Client: The target is the DUF2141 domain-containing protein from Hoylesella marshii: MKKLILMLAMAAIGSTMAAQNAHITVKGVKNSQGKVLLMVDCKAPQNGEPAKPVMAMADAKVGDVTFDMEIPMAESWTVSVFHDENGDYKMDMDAEGRPAEGYVRKAFQPEKDGTSMVLKLYYPVF

The starting minibinder is: QDVFEKRLKEMISKMSKEDAEKLKELIKKYGKKARAVIMFMYFYYKSMGKDVGNIDIETIEEVLKQ

Predicted structure:
Amino acid sequence: MKKLILMLAMAAIGSTMAAQNAHITVKGVKNSQGKVLLMVDCKAPQNGEPAKPVMAMADAKVGDVTFDMEIPMAESWTVSVFHDENGDYKMDMDAEGRPAEGYVRKAFQPEKDGTSMVLKLYYPVF
Amino acid sequence: QDVFEKRLKEMISKMSKEDAEKLKELIKKYGKKARAVIMFMYFYYKSMGKDVGNIDIETIEEVLKQ
């Protein structure tokens, strides 16, 4: 497997492949347990053909967790973030219809010279 | 009642035998890490109105290899 070669080829064709480096800041991370999972849905400009999502994972830490990612240009980016505190991944709603763990989803418009995106995690309150 | 197992059965029931076996191999190989990544992909597909039998197994594997 030559993933480095594929990444270099993408970088070498950067002017012909519409992708950019994006900086994503996830704020409000409550604790350092588990992982922060991030996914970017890239809305295709026509027909809504599914684009391959871009996914990343980082260790949780209190406050801000940042991601620097190369993301394909698209009509829009929808970023979803989930704090999986104990690795059992309970993305179901609680009894009040709210996410069981820290979560946020937000849409962004890519900017031509680089995109900086900020999302705030929300945790359920009992 | 394990939510992961219920959702895994749903995904497997909607995918090819080949894809199902690959997904099971990833779960066996990466354990808890794979469960987290797979469930995030499931949530993504479900929330976007997409068929969970078509989850992007290649993307899942790529993240797990990092």

Consultant: All structures and outcomes here are computed predictions, not measurements.

Client: What does Phe40Glu + Ser47Gly + Lys65Gln do?

Consultant: Predicted affinity falls sharply, and the binder has no reliable placement. In the starting template, Phe40 on helix 3 nestles among target strand residues including Leu37, Met39, Met55 and Phe82, where a charge probably fits badly. Gly47 also cannot keep serine's hydrogen bond to target Arg105. Position 65 had no lasting contact.

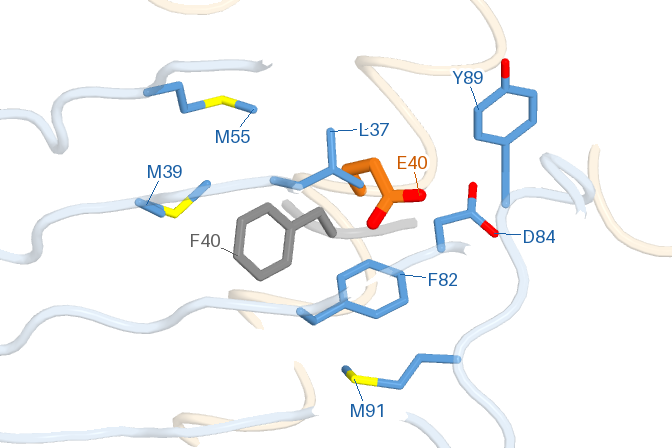
Phe40Glu beside target Leu37, Met39, Met55 and Phe82, with the old side chain gray, the new orange and target residues blue. In every panel, a dashed line is a polar contact in that particular model; a bond that most other predictions lack is treated as absent in the text.

Client: And Ala36Phe + Phe40Ser?

Consultant: The calculation strongly disfavors it, again finding no dependable pose. Serine probably leaves the hydrophobic site unfilled, while phenylalanine may crowd the spot where Ala36 grazes target Leu37, Asp84 and Tyr89.

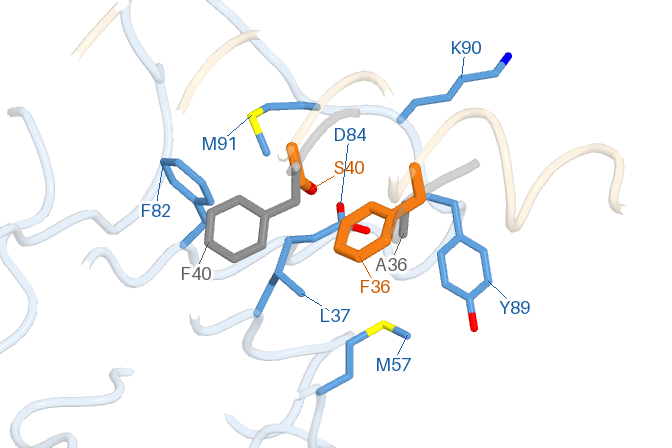
Phe40Ser and Ala36Phe near target Leu37, Phe82, Asp84 and Tyr89.

Client: What about Lys33Glu + Met48Glu?

Consultant: This is predicted to boost binding and becomes the template. Glu33 keeps lysine's contact with target Met57 and adds a salt bridge to target Lys35. Met48 made little contact, whereas Glu48 pairs with target Lys43 and Arg105. These pairings plausibly outweigh the nearby negative charge of target Asp41 and a lost bridge from binder Arg7 to target Asp92.

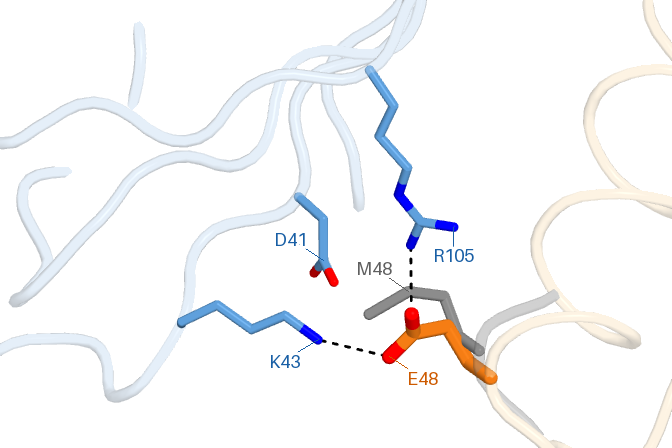
Met48Glu with target Asp41, Lys43 and Arg105.

Client: How does Glu33Lys + Phe43Tyr + Glu48Met fare?

Consultant: Predicted affinity falls. The two reversions remove the new salt bridges, a likely cost. The binder's ring at 43 also shifts from target Pro99 and Tyr103 to Met91 and Met93, with an effect that can't be separated.

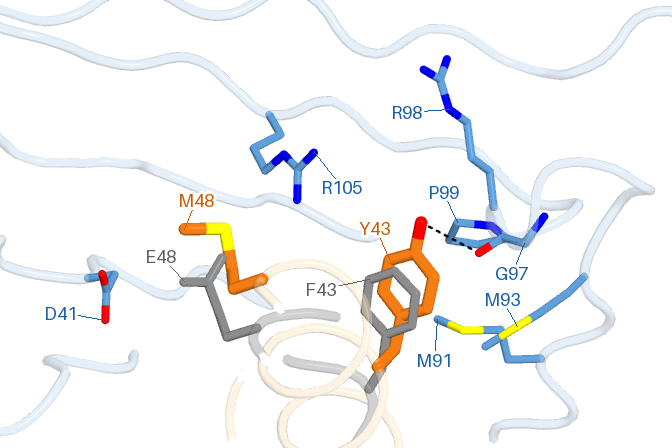
Phe43Tyr and Glu48Met near target Met91, Met93, Pro99 and Arg105.

Client: What happens with Lys32Gln + Met41Val + Glu58Trp?

Consultant: It is predicted to diminish binding greatly. Trp58 on helix 4 rests against target Lys52 but lacks glutamate's salt bridge. Val41 trades target Pro53 for Met39 and Met55, and position 32 still only brushes target Gly87. The lost charge pair may contribute, though it hardly explains so large a drop.

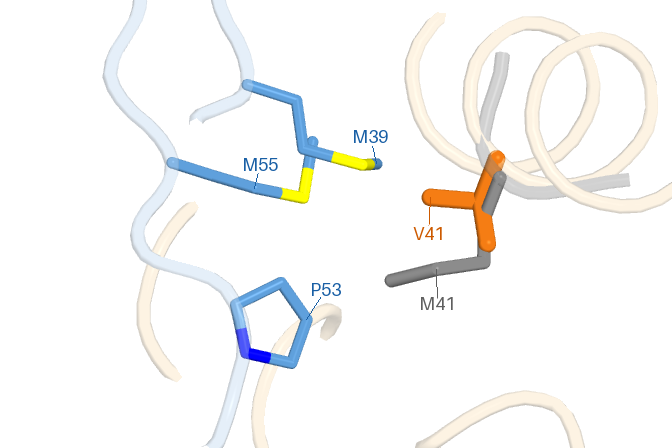
Met41Val with target Met39, Pro53 and Met55.

Client: And Val3Trp + Phe4Ile + Lys32Gln?

Consultant: This variant is heavily disfavored by the calculation. On helix 1, previously without steady contact at these positions, Trp3 skims target Met91 and Ile4 meets target Tyr89. Gln32 lies against target Gly87. However, binder Phe43 loses target Pro99 and Tyr103, so the new edge contacts may come at the expense of central packing.

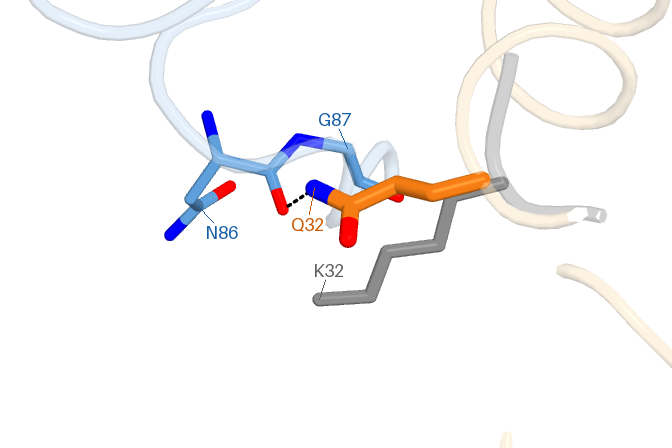
Lys32Gln beside target Asn86 and Gly87.

Client: What does Phe40Tyr + Glu62Asn give?

Consultant: Predicted affinity drops. Tyr40 keeps most of phenylalanine's neighbors and hydrogen-bonds to target Ser80, but no longer packs against target Val81. Asn62 gives up a salt bridge to target Lys52. The hydroxyl's bonds may not repay the cost of burying it.

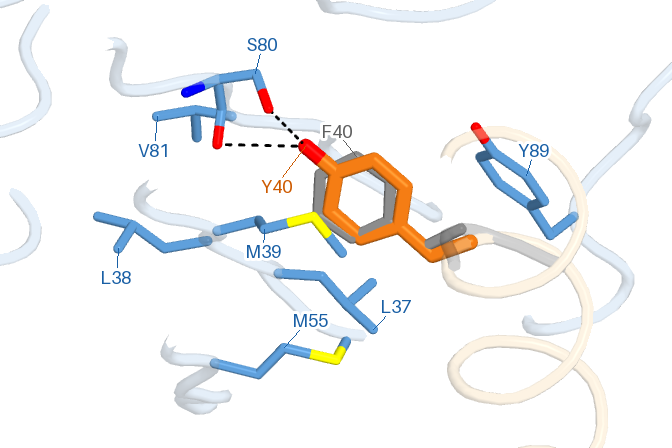
Phe40Tyr among target Leu37, Met39, Met55, Ser80 and Val81.

Client: How about Lys32Gln + Glu33Arg + Glu58Phe?

Consultant: Predicted affinity plunges, and no trustworthy pose emerges. Arg33 would put a positive charge beside target Lys35, and Phe58 cannot form a salt bridge with target Lys52. Lys32Gln recurs in strongly disfavored variants, but never alone, so its role is uncertain.

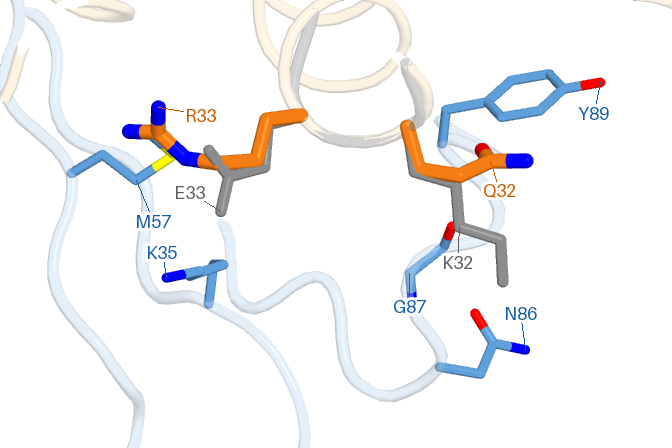
Glu33Arg and Lys32Gln laid onto the template's pose, near target Lys35, Met57 and Gly87.

Client: And Lys32Thr + Arg35Gln + Met41Tyr?

Consultant: The calculation disfavors it. Thr32, like lysine, scarcely reaches target Gly87, and Gln35 loses arginine's packing against target Tyr89. Tyr41 adds target Met39 and Met55 to its Pro53 contact, but binder Phe40 loses that same Met55, suggesting the rings compete for room.

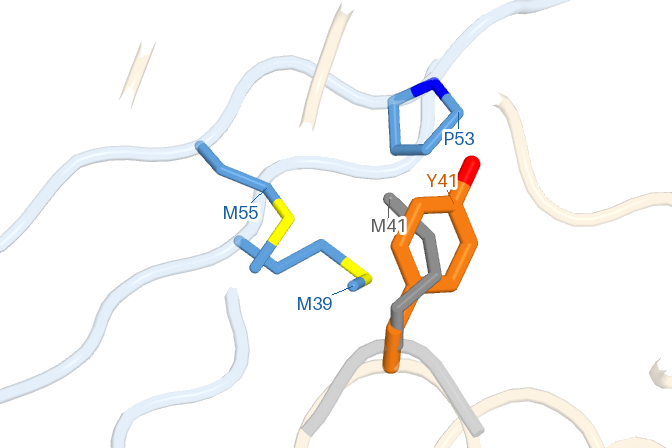
Met41Tyr with target Met39, Pro53 and Met55.

Client: What comes of Glu48Phe + Gln66Asp?

Consultant: Predicted affinity is essentially unchanged, so the template stays. Phe48 exchanges salt bridges for packing against target Asp41, Thr78 and Arg105. That packing, with relief from repulsion by target Asp41, may compensate. Asp66 loses only faint contacts with target Met55 and Met57.

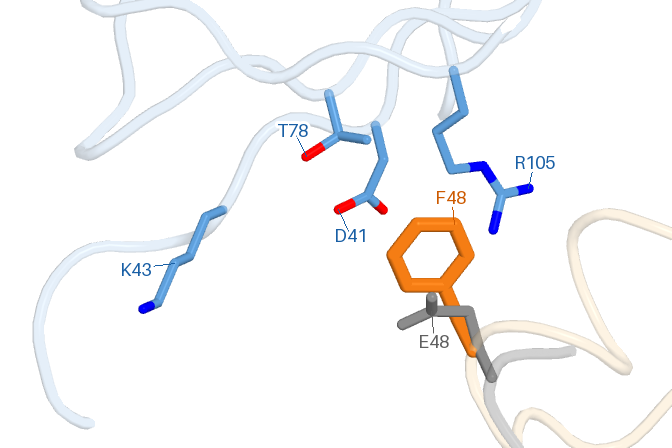
Glu48Phe with target Asp41, Lys43, Thr78 and Arg105.

Client: What about Tyr44Val + Asp56Ser?

Consultant: Predicted affinity rises, and both mutations enter the template. Val44 gives up tyrosine's hydrogen bond to target Asp41 but still touches target Met39. In the loop, Ser56 retains target Pro53 and releases Lys52. Binder Met41 now reaches target Met55, and binder Tyr45 reaches target Met39, so smaller side chains may let helix 3 settle better.

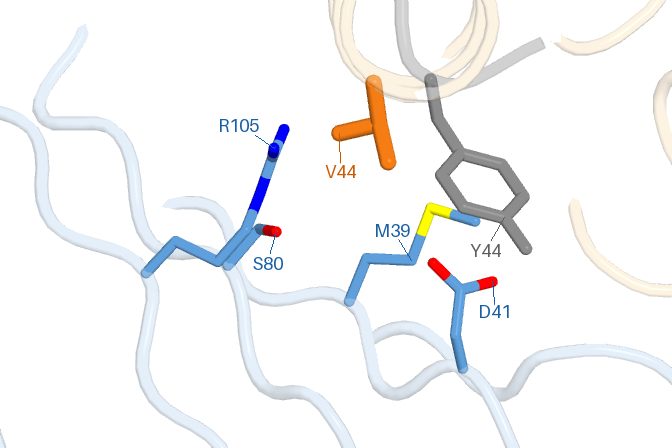
Tyr44Val near target Met39 and Asp41.

Client: And Arg7Trp + Thr59Ala + Val63Trp?

Consultant: This is predicted to diminish binding severely, leaving no credible pose. Ala59 cannot make threonine's hydrogen bond to the backbone of target Pro53. Tryptophan may be too large where Val63 fits against target Met55 and Ala56. Arg7 only grazed target Met91 and Met93.

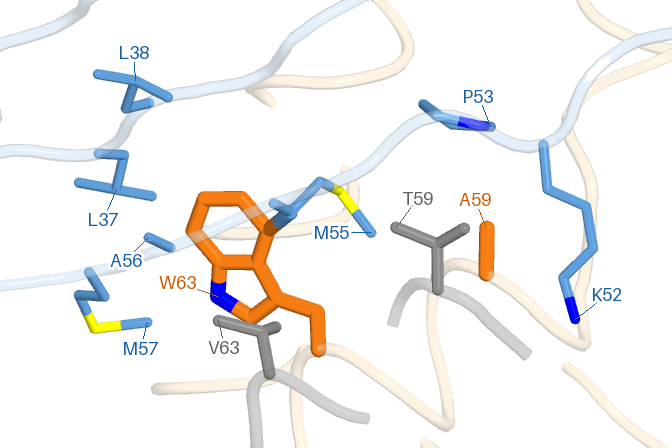
Val63Trp and Thr59Ala near target Pro53, Met55 and Ala56.

Client: How does Val44Thr + Lys50Met do?

Consultant: It is disfavored by the calculation. Thr44 still touches target Met39 but brings a hydroxyl to a greasy contact. Met50, in the loop, stays against target Asp41 without lysine's salt bridge. Either mismatch could be responsible.

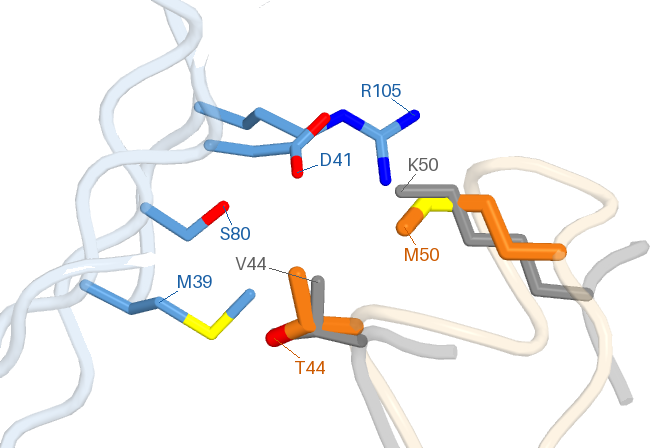
Val44Thr and Lys50Met with target Met39 and Asp41.

Client: What about Ser47Pro + Gln66Asn?

Consultant: Predicted affinity declines. Pro47 loses the hydrogen bond to target Arg105 and may distort helix 3. That seems a likelier cause than Asn66 losing a glancing contact with target Met55.

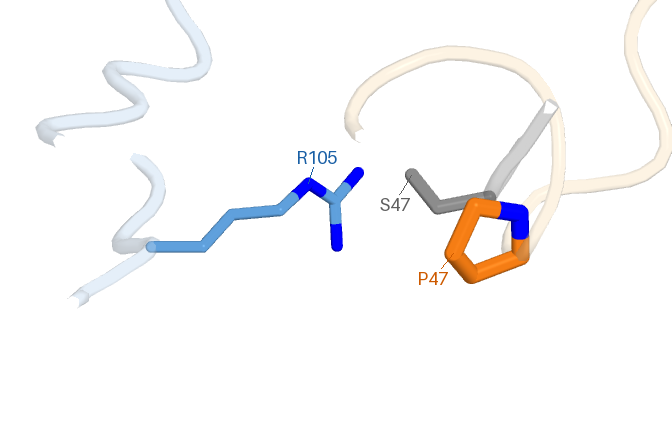
Ser47Pro beside target Arg105.

Client: And Ser56Asn + Leu64Val?

Consultant: The calculation is about neutral, and neither mutation is kept. Asn56 lies against target Pro53 as serine does, and Val64 sheds only a marginal contact with target Met57.

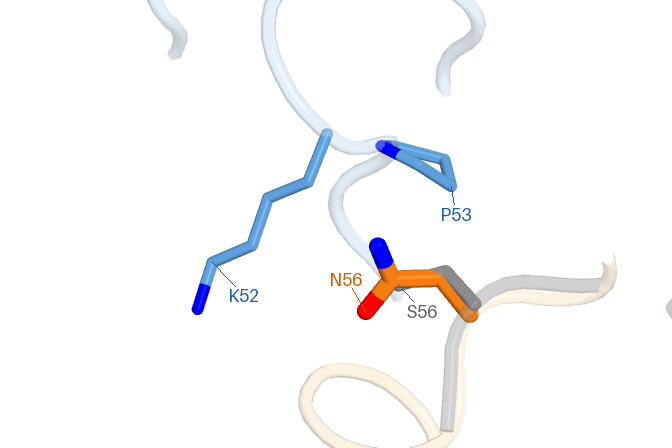
Ser56Asn near target Lys52 and Pro53.

Client: What does Lys50Arg + Thr59Ser + Glu62Asn do?

Consultant: The calculation favors it, and all three are kept. Arg50 preserves the salt bridge to target Asp41. Ser59 keeps the backbone hydrogen bond to target Pro53 but loses threonine's packing, and Asn62 drops the bridge to target Lys52. These contacts don't explain the gain, though that bridge appears dispensable.

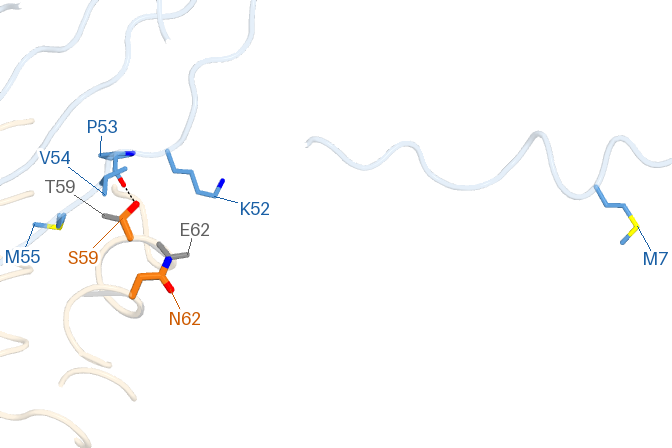
Thr59Ser and Glu62Asn near target Lys52, Pro53 and Met55.

Client: Which design is best overall?

Consultant: That last variant, with a confidently modelled interface and predicted binding far above the start. It carries Lys33Glu + Tyr44Val + Met48Glu + Lys50Arg + Asp56Ser + Thr59Ser + Glu62Asn.

Its sequence is: QDVFEKRLKEMISKMSKEDAEKLKELIKKYGKEARAVIMFMYFVYKSEGRDVGNISIESIENVLKQ

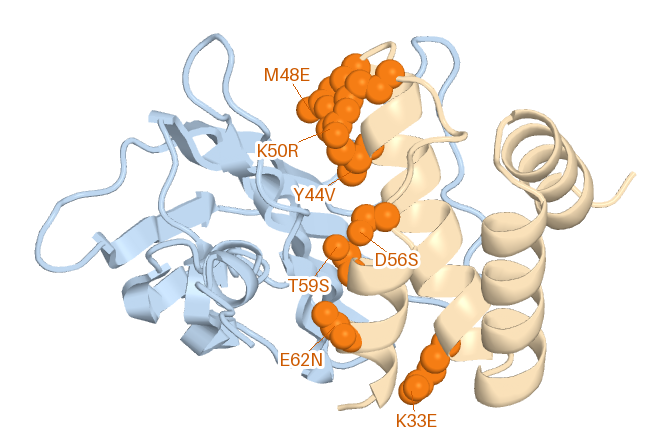
The final complex, target pale blue and binder pale orange, with side chains that differ from the start as orange spheres.

Client: So what does this target want from a binder?

Consultant: The predictions favor a hydrophobic core on helix 3, although no mutation appears alone, so individual roles are inferred. Phe40 sits among target Leu37, Met39, Met55 and Phe82. Binder Phe43 covers target Pro99 and Tyr103, while binder Met41 and a compact Val44 meet target Met39. Binder Arg35 rests on target Tyr89, and binder Val63 on target Met55.

Around that core, they favor complementary polar groups on the binder: Glu33 for target Lys35, a positive residue at 50 for target Asp41, Ser47 for target Arg105, and a small hydroxyl-bearing residue at 59 for the target's Pro53 backbone. Binder position 48 accepts glutamate or phenylalanine, and 56 serine or asparagine.

The calculation disfavors variants with polar replacements for binder Phe40, a positive charge at 33, proline at 47 or bulky rings at 36 and 63, as well as those replacing binder Lys32 or Glu58.